Scientist: The target is the quinol monooxygenase YgiN from Breoghania corrubedonensis, possibly just one domain of it. What is the site like?

Colleague: It is a mostly helical surface mixing hydrophobic and charged side chains. All structures and binding effects here are model predictions, and experiments might show otherwise.

Scientist: The target sequence is: MQTEGVVKELFSIVEVDLKPQYREVYLEAARAMIDAHRADPGLIAQAIHVSPTDPGHCIITIAWRDAHALKAHCDSQSLKTFLKETAPFVARPSIMRTYSIEKEQTLL

The starting nanobody, numbered sequentially along its chain, is: EVQLVESGGGLVQPGGSLRLSCAASDYLSNIRFTGWYRQAPGKGREFVAAILRSGKTAYADSVKGRFTISRDNSKNTVYLQMNSLRAEDTAVYYCAALGRSGPVSRYWGQGTQVTVSS

Predicted structure:
């Protein structure tokens, strides 16, 4: 099998601070967004995680095959619509931090 | 595609009540949630209330205790009962729905005017 040059996989963490009364509405909107993008090229995995101790905090994790996949997501009309329509549900704008994966180890 | 038709807006005195209706062209079980937003002149669109497919509800703090959202699945209709109305409730009220899967698009009605004045 021929391997192309190293493709730099990316990992994003989106930190979301919710207004507590809107938690369930936000989660439904986020699930709809995830479902709509399930087959997007270059999206390896996406999940939403809730805090067991802080009902106003959640994170979304996203694994990208490469920077083109990340850029396509960030430029999408779907994301623009999601951010505009969920803005009332968050206490402050959500923050996405993206990391390049240099090394992955399984440690037990 | 979901079409939403609002009705029930009008002019009412402070302390009065109105009930808004939002009739959906598609079965409500295909909709993740239905909600109400409002926009007063010169202001941005503001969330008011939502009812999820599960039946759970959410309200903006400014309307909690005065407004009640409900759903009648047999009529494919969501209602907003607005009690103890105040001048600051004056706005165009929009019904909105979020679909179950792709497309992700939110569906909006054309709006109904609610005016609270003496």
């Amino acid at each position: 099998m021929q391997t192309e040059g190293v493709v730099k996989e990316l990992f994003s963490i989106v930190e979301v601070d919710l207004k507590p009364q809107y938690r369930e509405v936000y989660l439904e909107a986020a699930r709809a967004m995830i479902d709509a993008h399930r087959a997007d090229p270059g999206l390896i995995a996406q999940a939403i995680h809730v805090s067991p101790t802080d009902p106003g905090h959640c994170i979304i994790t996203i694994a990208w095959r490469d920077a083109h996949a990340l850029k396509a997501h960030c430029d999408s009309q779907s994301l623009k619509t999601f951010l505009k329509e969920t803005a009332p549900f968050v206490a402050r704008p959500s923050i996405m931090r993206t990391y390049s994966i240099e090394k992955e180890q399984t440690l037990l | 595609e979901v079409q939403l038709v609002e009705s029930g807006g009008g002019l009412v005195q402070p302390g009065g009540s109105l009930r808004l209706s939002c009739a959906a062209s598609d079965y409500l079980s295909n909709i993740r949630f239905t909600g109400w937003y409002r926009q007063a002149p010169g202001k941005g669109r503001e969330f008011v209330a939502a009812i999820l497919r599960s039946g759970k509800t959410a309200y903006a703090d400014s309307v909690k205790g005065r407004f009640t959202i409900s759903r009648d699945n047999s009529k494919n209709t969501v209602y907003l009962q607005m009690n103890s109305l105040r001048a600051e409730d004056t706005a165009v009220y929009y019904c909105a729905a979020l679909g179950r899967s792709g497309p992700v698009s939110r569906y909006w009605g054309q709006g109904t005017q609610v005016t609270v004045s003496s």

What happens with asparagine in place of Leu98 and threonine in place of Val104, both in the binder's CDR3?

Colleague: The pair is predicted to weaken binding. Both add polarity, but neither this variant nor the starting design has a reliable pose, so contacts cannot say why.

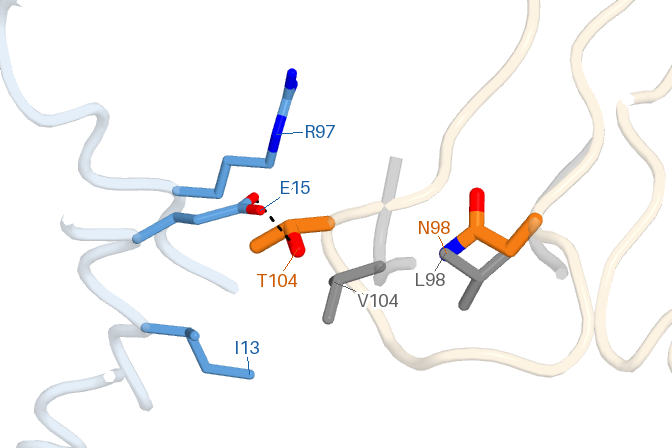
Asn98 and Thr104 (orange), with the old side chains overlaid (gray) and target Ile13, Glu15 and Arg97 (blue). Throughout, dashed lines are the polar contacts of just the one model drawn; only those that persist from model to model count as bonds in the text.

Scientist: And proline in place of Gly99, arginine in place of Ser101 and aspartate in place of Arg106, all in CDR3?

Colleague: Weaker binding is predicted. The loop is stiffened and its charges rearranged, with no settled pose to interpret.

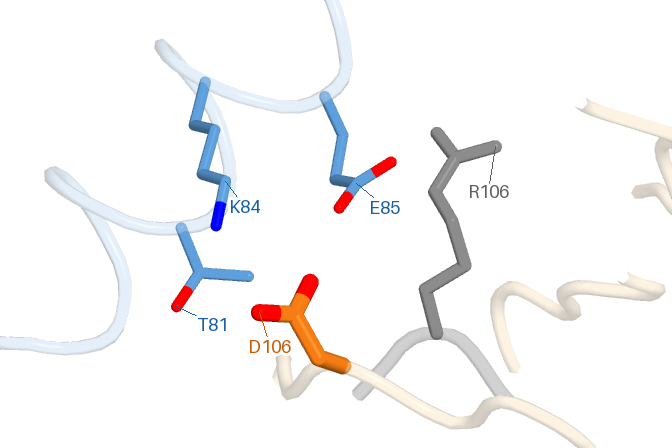
Asp106 with target Thr81, Lys84 and Glu85.

Scientist: How about leucine in place of Ala50 in CDR2, with lysine in place of Leu98 and asparagine in place of Gly99?

Colleague: That is predicted to weaken binding. CDR2 gains bulk and CDR3 polarity, but the docking stays uncertain.

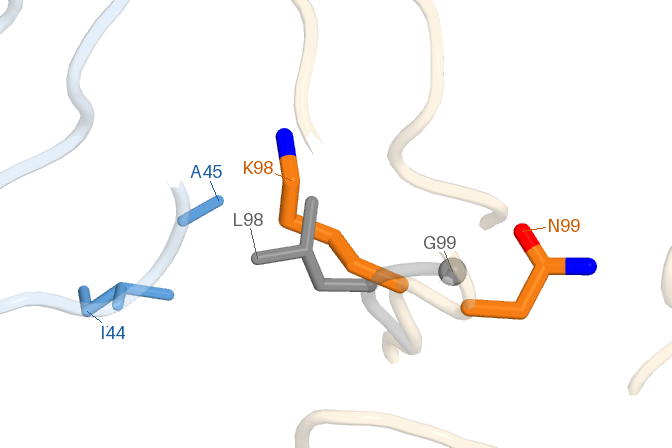
Lys98 and Asn99, old binder overlaid, with target Ile44 and Ala45.

Scientist: Alanine in place of Leu52 in CDR2, and leucine in place of Val104?

Colleague: Predicted binding weakens. One hydrophobic side chain shrinks and another grows, and no dependable contacts separate their effects.

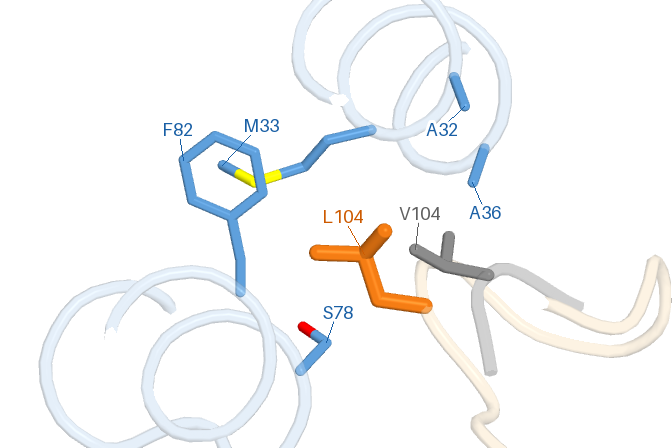
Leu104 with target Met33, Ser78 and Phe82.

Scientist: What about lysine in place of Arg32 in CDR1, with alanine in place of Leu98?

Colleague: They are expected to weaken binding. Lysine keeps the charge while alanine sheds nonpolar surface, though the cause is unclear without a pose.

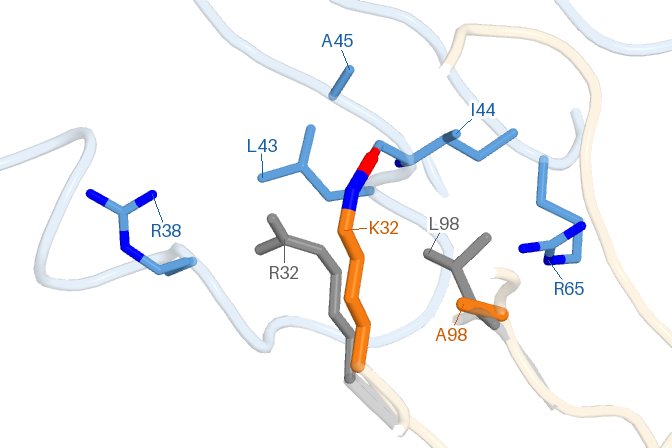
Lys32 and Ala98, old binder overlaid, with target Arg38, Leu43 and Ile44.

Scientist: Take arginine in place of Lys56 and phenylalanine in place of Tyr59, both in CDR2, plus glycine in place of Val104.

Colleague: The prediction is weaker binding. The CDR2 replacements are conservative, whereas glycine removes a side chain, but no one replacement can be blamed.

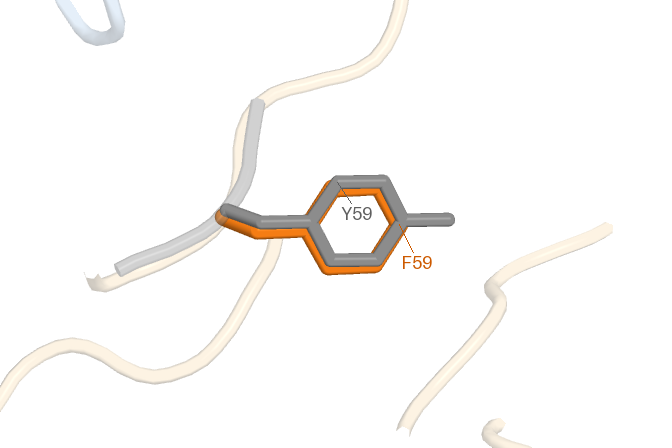
Phe59, with no target residue close enough to draw.

Scientist: And valine in place of Ala50, tyrosine in place of Leu52 and proline in place of Gly99?

Colleague: These are predicted to weaken binding. With a bulkier CDR2 and stiffer CDR3, the binder still has no clear placement.

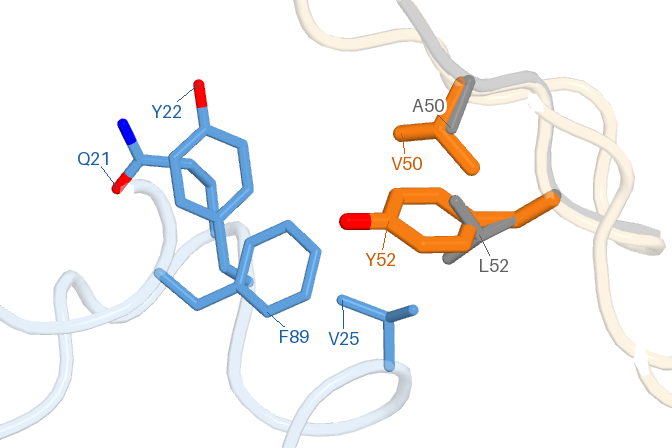
Tyr52 and Val50, old binder overlaid, with target Tyr22, Val25 and Phe89.

Scientist: Methionine in place of Tyr59, alanine in place of Gly99 and leucine in place of CDR3's Arg100?

Colleague: Binding is modelled as weaker. CDR3 becomes more hydrophobic and loses a charge, yet no trustworthy interface emerges.

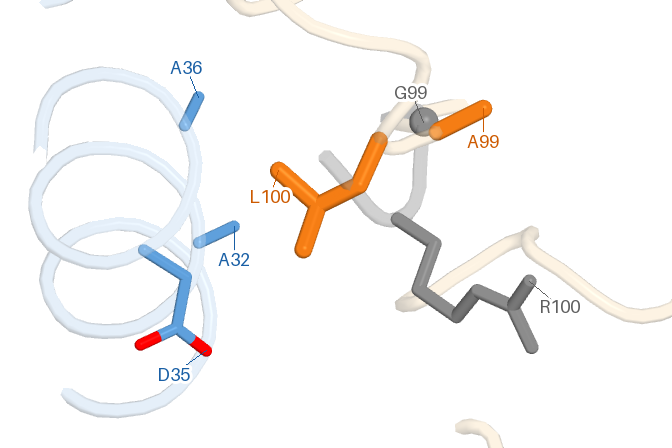
Leu100 and Ala99, old binder overlaid, with target Ala32, Asp35 and Ala36.

Scientist: What of glycine in place of Arg32 and isoleucine in place of Phe33, both in CDR1, with asparagine in place of Leu98?

Colleague: The set is predicted to weaken binding. It gives up a charge, an aromatic ring and a hydrophobic side chain, and any of these might matter.

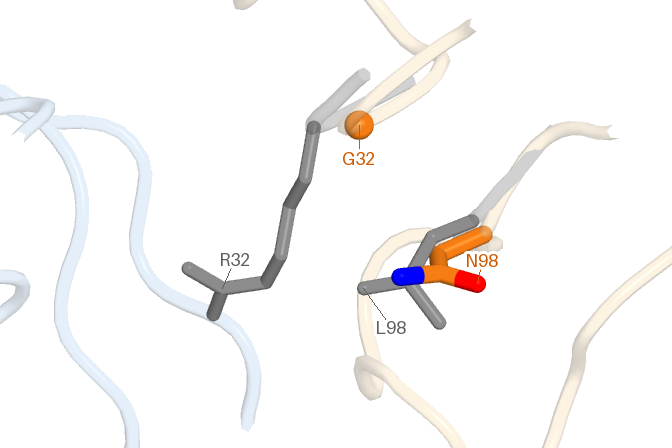
Gly32 and Asn98, old binder overlaid, with no target residue close enough to draw.

Scientist: Then lysine in place of Arg32, leucine in place of CDR2's Ala58 and lysine in place of Arg106?

Colleague: Predicted binding falls. The charges survive, but with the pose unresolved, the arginines' shape and the added bulk cannot be judged.

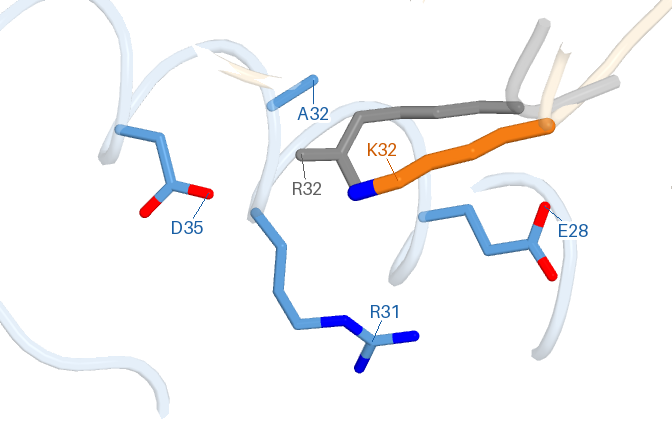
Lys32 with target Glu28, Arg31 and Asp35.

Scientist: Histidine in place of Ala58, tyrosine in place of Leu98 and methionine in place of Val104?

Colleague: Together they should weaken binding, according to the prediction. Each side chain grows, though no reliable structure shows crowding.

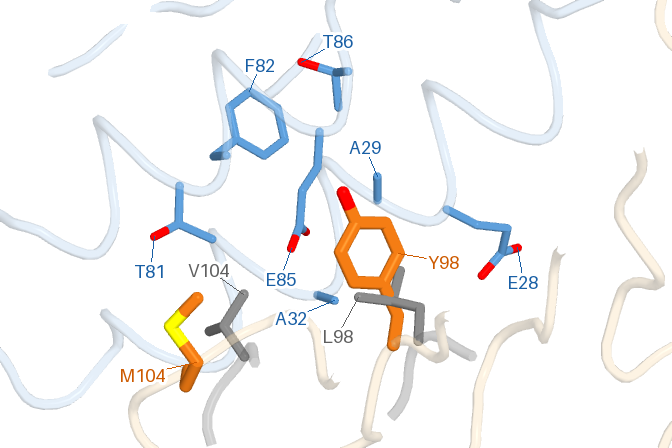
Tyr98 and Met104 with target Ala29, Ala32, Phe82 and Glu85.

Scientist: How about glycine in place of Ser105 and serine in place of Arg106, in CDR3?

Colleague: This is predicted to strengthen binding, and the variant becomes the current lead. A defined pose appears, although neither new residue touches the target consistently. Extra flexibility or removal of the bulky arginine may let the loop settle.

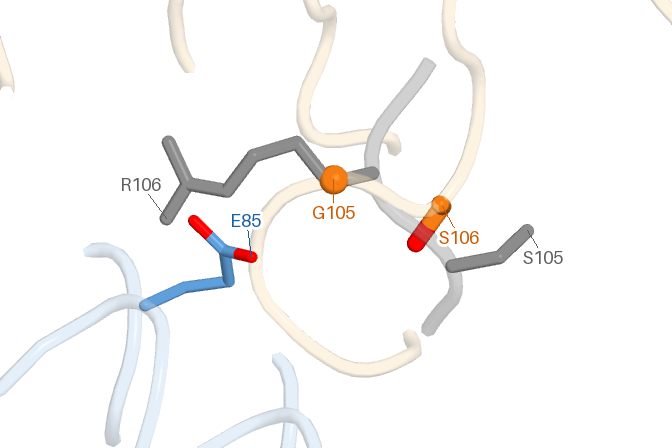
Ser106 and Gly105 with target Glu85.

Scientist: On that lead, what about aspartate in place of CDR1's Ser29 and arginine in place of Ser101?

Colleague: They are predicted to weaken binding. In the current lead, Ser29 makes no lasting contact, while Ser101 rests against target Asp35 and Ala36. The variant loses its defined pose, and either new charge could be involved.

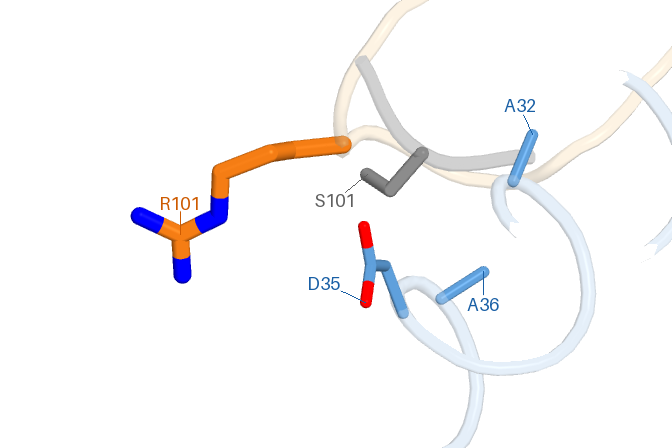
Arg101 with target Ala32, Asp35 and Ala36.

Scientist: Arginine in place of Phe33, phenylalanine in place of Leu52 and proline in place of Leu98?

Colleague: Much weaker binding is predicted. Phe33 lies against target Val25, Leu52 against Glu24 and Glu28, and Leu98 against Glu28, Ala29 and Ala32. The variant has no reliable pose, plausibly because so much nonpolar packing along one helix is disturbed at once.

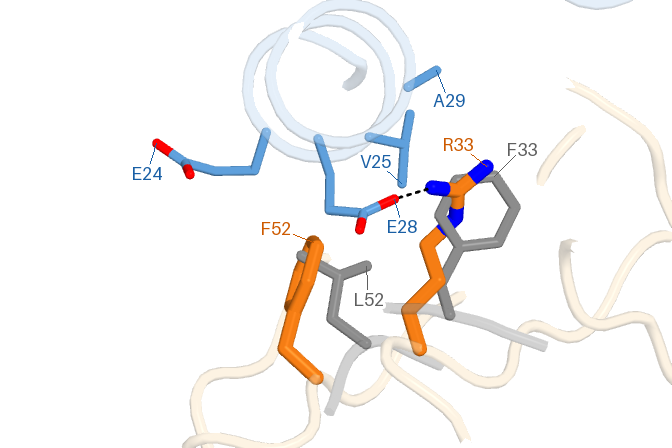
Phe52 and Arg33 with target Glu24, Val25 and Glu28.

Scientist: And valine in place of CDR1's Thr34, with serine in place of CDR3's Pro103?

Colleague: The computed effect is to weaken binding. Thr34 has no regular target contact, but Pro103 leans on target Thr81. The pose becomes uncertain, perhaps because serine lacks proline's rigidity and nonpolar ring.

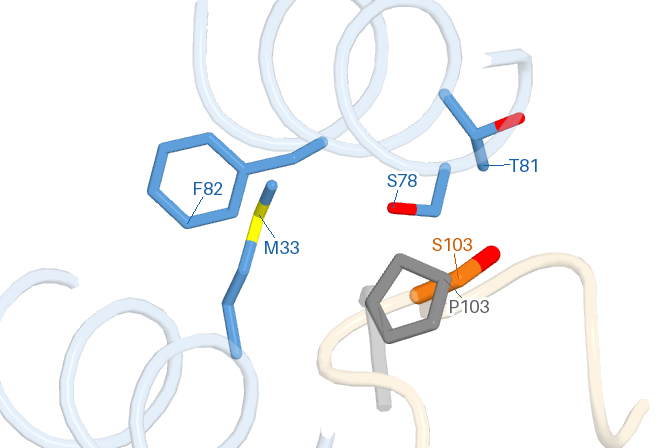
Ser103 with target Met33, Ser78, Thr81 and Phe82.

Scientist: What about proline in place of CDR3's Gly102 and histidine in place of Val104?

Colleague: That is predicted to weaken binding sharply. Gly102 forms a backbone-to-backbone hydrogen bond with target Ala32, and Val104 touches target Ala29 and Glu85. Proline has no amide hydrogen to donate, and histidine is larger and more polar than valine, so either might explain why the pose is lost.

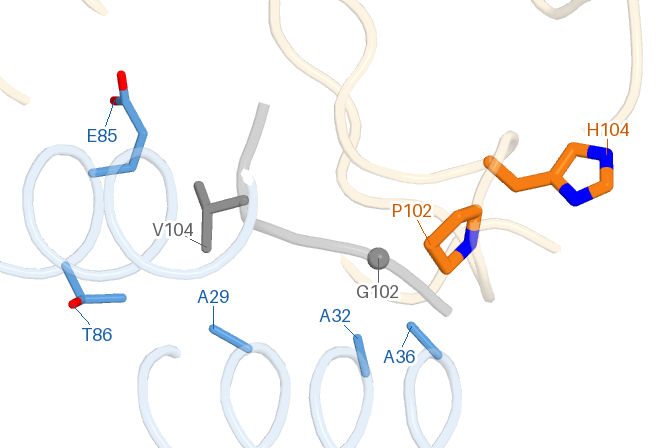
His104 and Pro102, laid onto the lead's pose, with target Ala29, Ala32 and Glu85.

Scientist: Valine in place of Thr34, proline in place of Gly99 and arginine in place of Ser101?

Colleague: These are predicted to strengthen binding greatly, and all are carried into the current lead. None of the new residues holds a steady contact, so Gly99's faint touch on target Ala32 and Ser101's packing on Asp35 and Ala36 disappear. Binder Arg32 also loses packing on target Glu28 and Arg31, as does Leu98 on Glu28.

However, Val104 now nestles against target Met33, Ser78 and Phe82, suggesting that CDR3 has reshaped to seat it in a largely hydrophobic patch. Each replacement also appears in an earlier losing variant, so context seems to matter and none earns the credit alone.

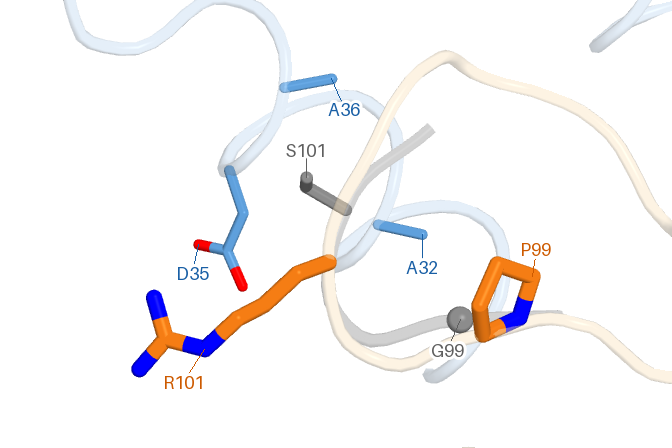
Arg101 and Pro99 with target Ala32, Asp35 and Ala36.

Scientist: And leucine in place of Phe33, with proline in place of Gly105?

Colleague: A large weakening of binding is predicted. Phe33 spans target Val25 and Glu28, whereas leucine reaches only Val25. Gly105 grazes target Thr81 and Glu85, proline just Glu85, and neighbouring Val104 loses Ser78 and Phe82. The smaller leucine may cover the helix less well, or proline may pull Val104 from its seat.

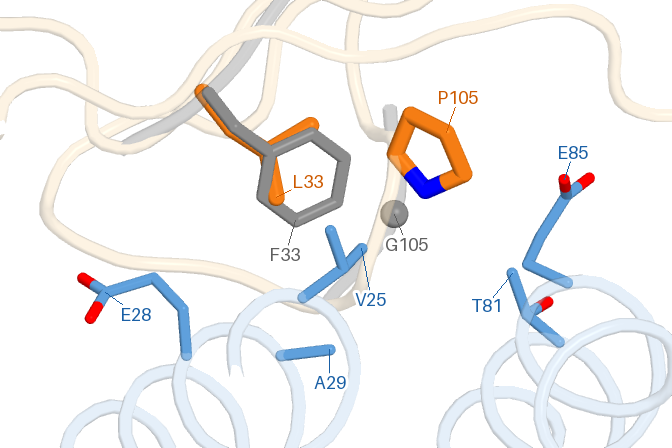
Leu33 and Pro105 with target Val25, Glu28, Thr81 and Glu85.

Scientist: Which design comes out best?

Colleague: The one carrying Val34, Pro99, Arg101, Gly105 and Ser106. It has a confidently modelled interface and is predicted to bind far more strongly than the start. Its sequence is: EVQLVESGGGLVQPGGSLRLSCAASDYLSNIRFVGWYRQAPGKGREFVAAILRSGKTAYADSVKGRFTISRDNSKNTVYLQMNSLRAEDTAVYYCAALPRRGPVGSYWGQGTQVTVSS

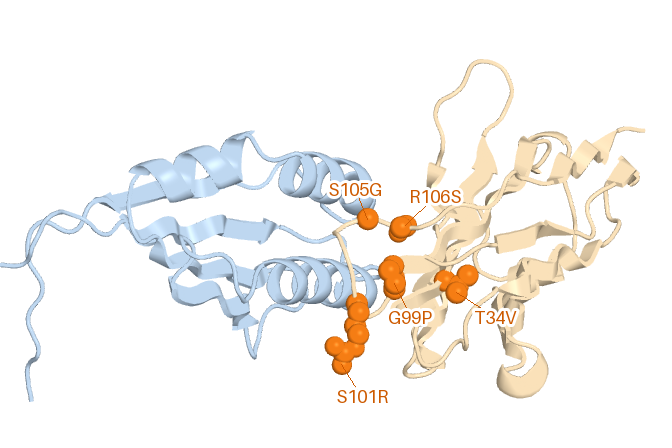
The final complex, with the target pale blue, the binder pale orange and the changed side chains as orange spheres.

Scientist: So what does this target want from a binder?

Colleague: The predictions favor nonpolar packing flanked by polar contacts. Compact, hydrophobic Val104 fits against target Met33, Ser78, Thr81 and Phe82. Aromatic Phe33 and aliphatic Leu52 and Leu98 cover the target helix from Glu24 to Ala32, while framework Phe47 meets target Tyr22 and Phe89.

Acidic target residues suit positive or hydrogen-bonding partners. Binder Arg32 forms salt bridges with Glu28 and Asp35, Lys56 lies against Glu24, and Ser106 hydrogen-bonds to Glu85, including through its backbone.

Loop shape seems important too, with the predictions favoring Pro99 and Gly105 in this combination. They disfavor variants that replace Arg32, Phe33, Leu52, Leu98 or Val104, or put proline at 102 or 105, although each of those changes comes bundled with others.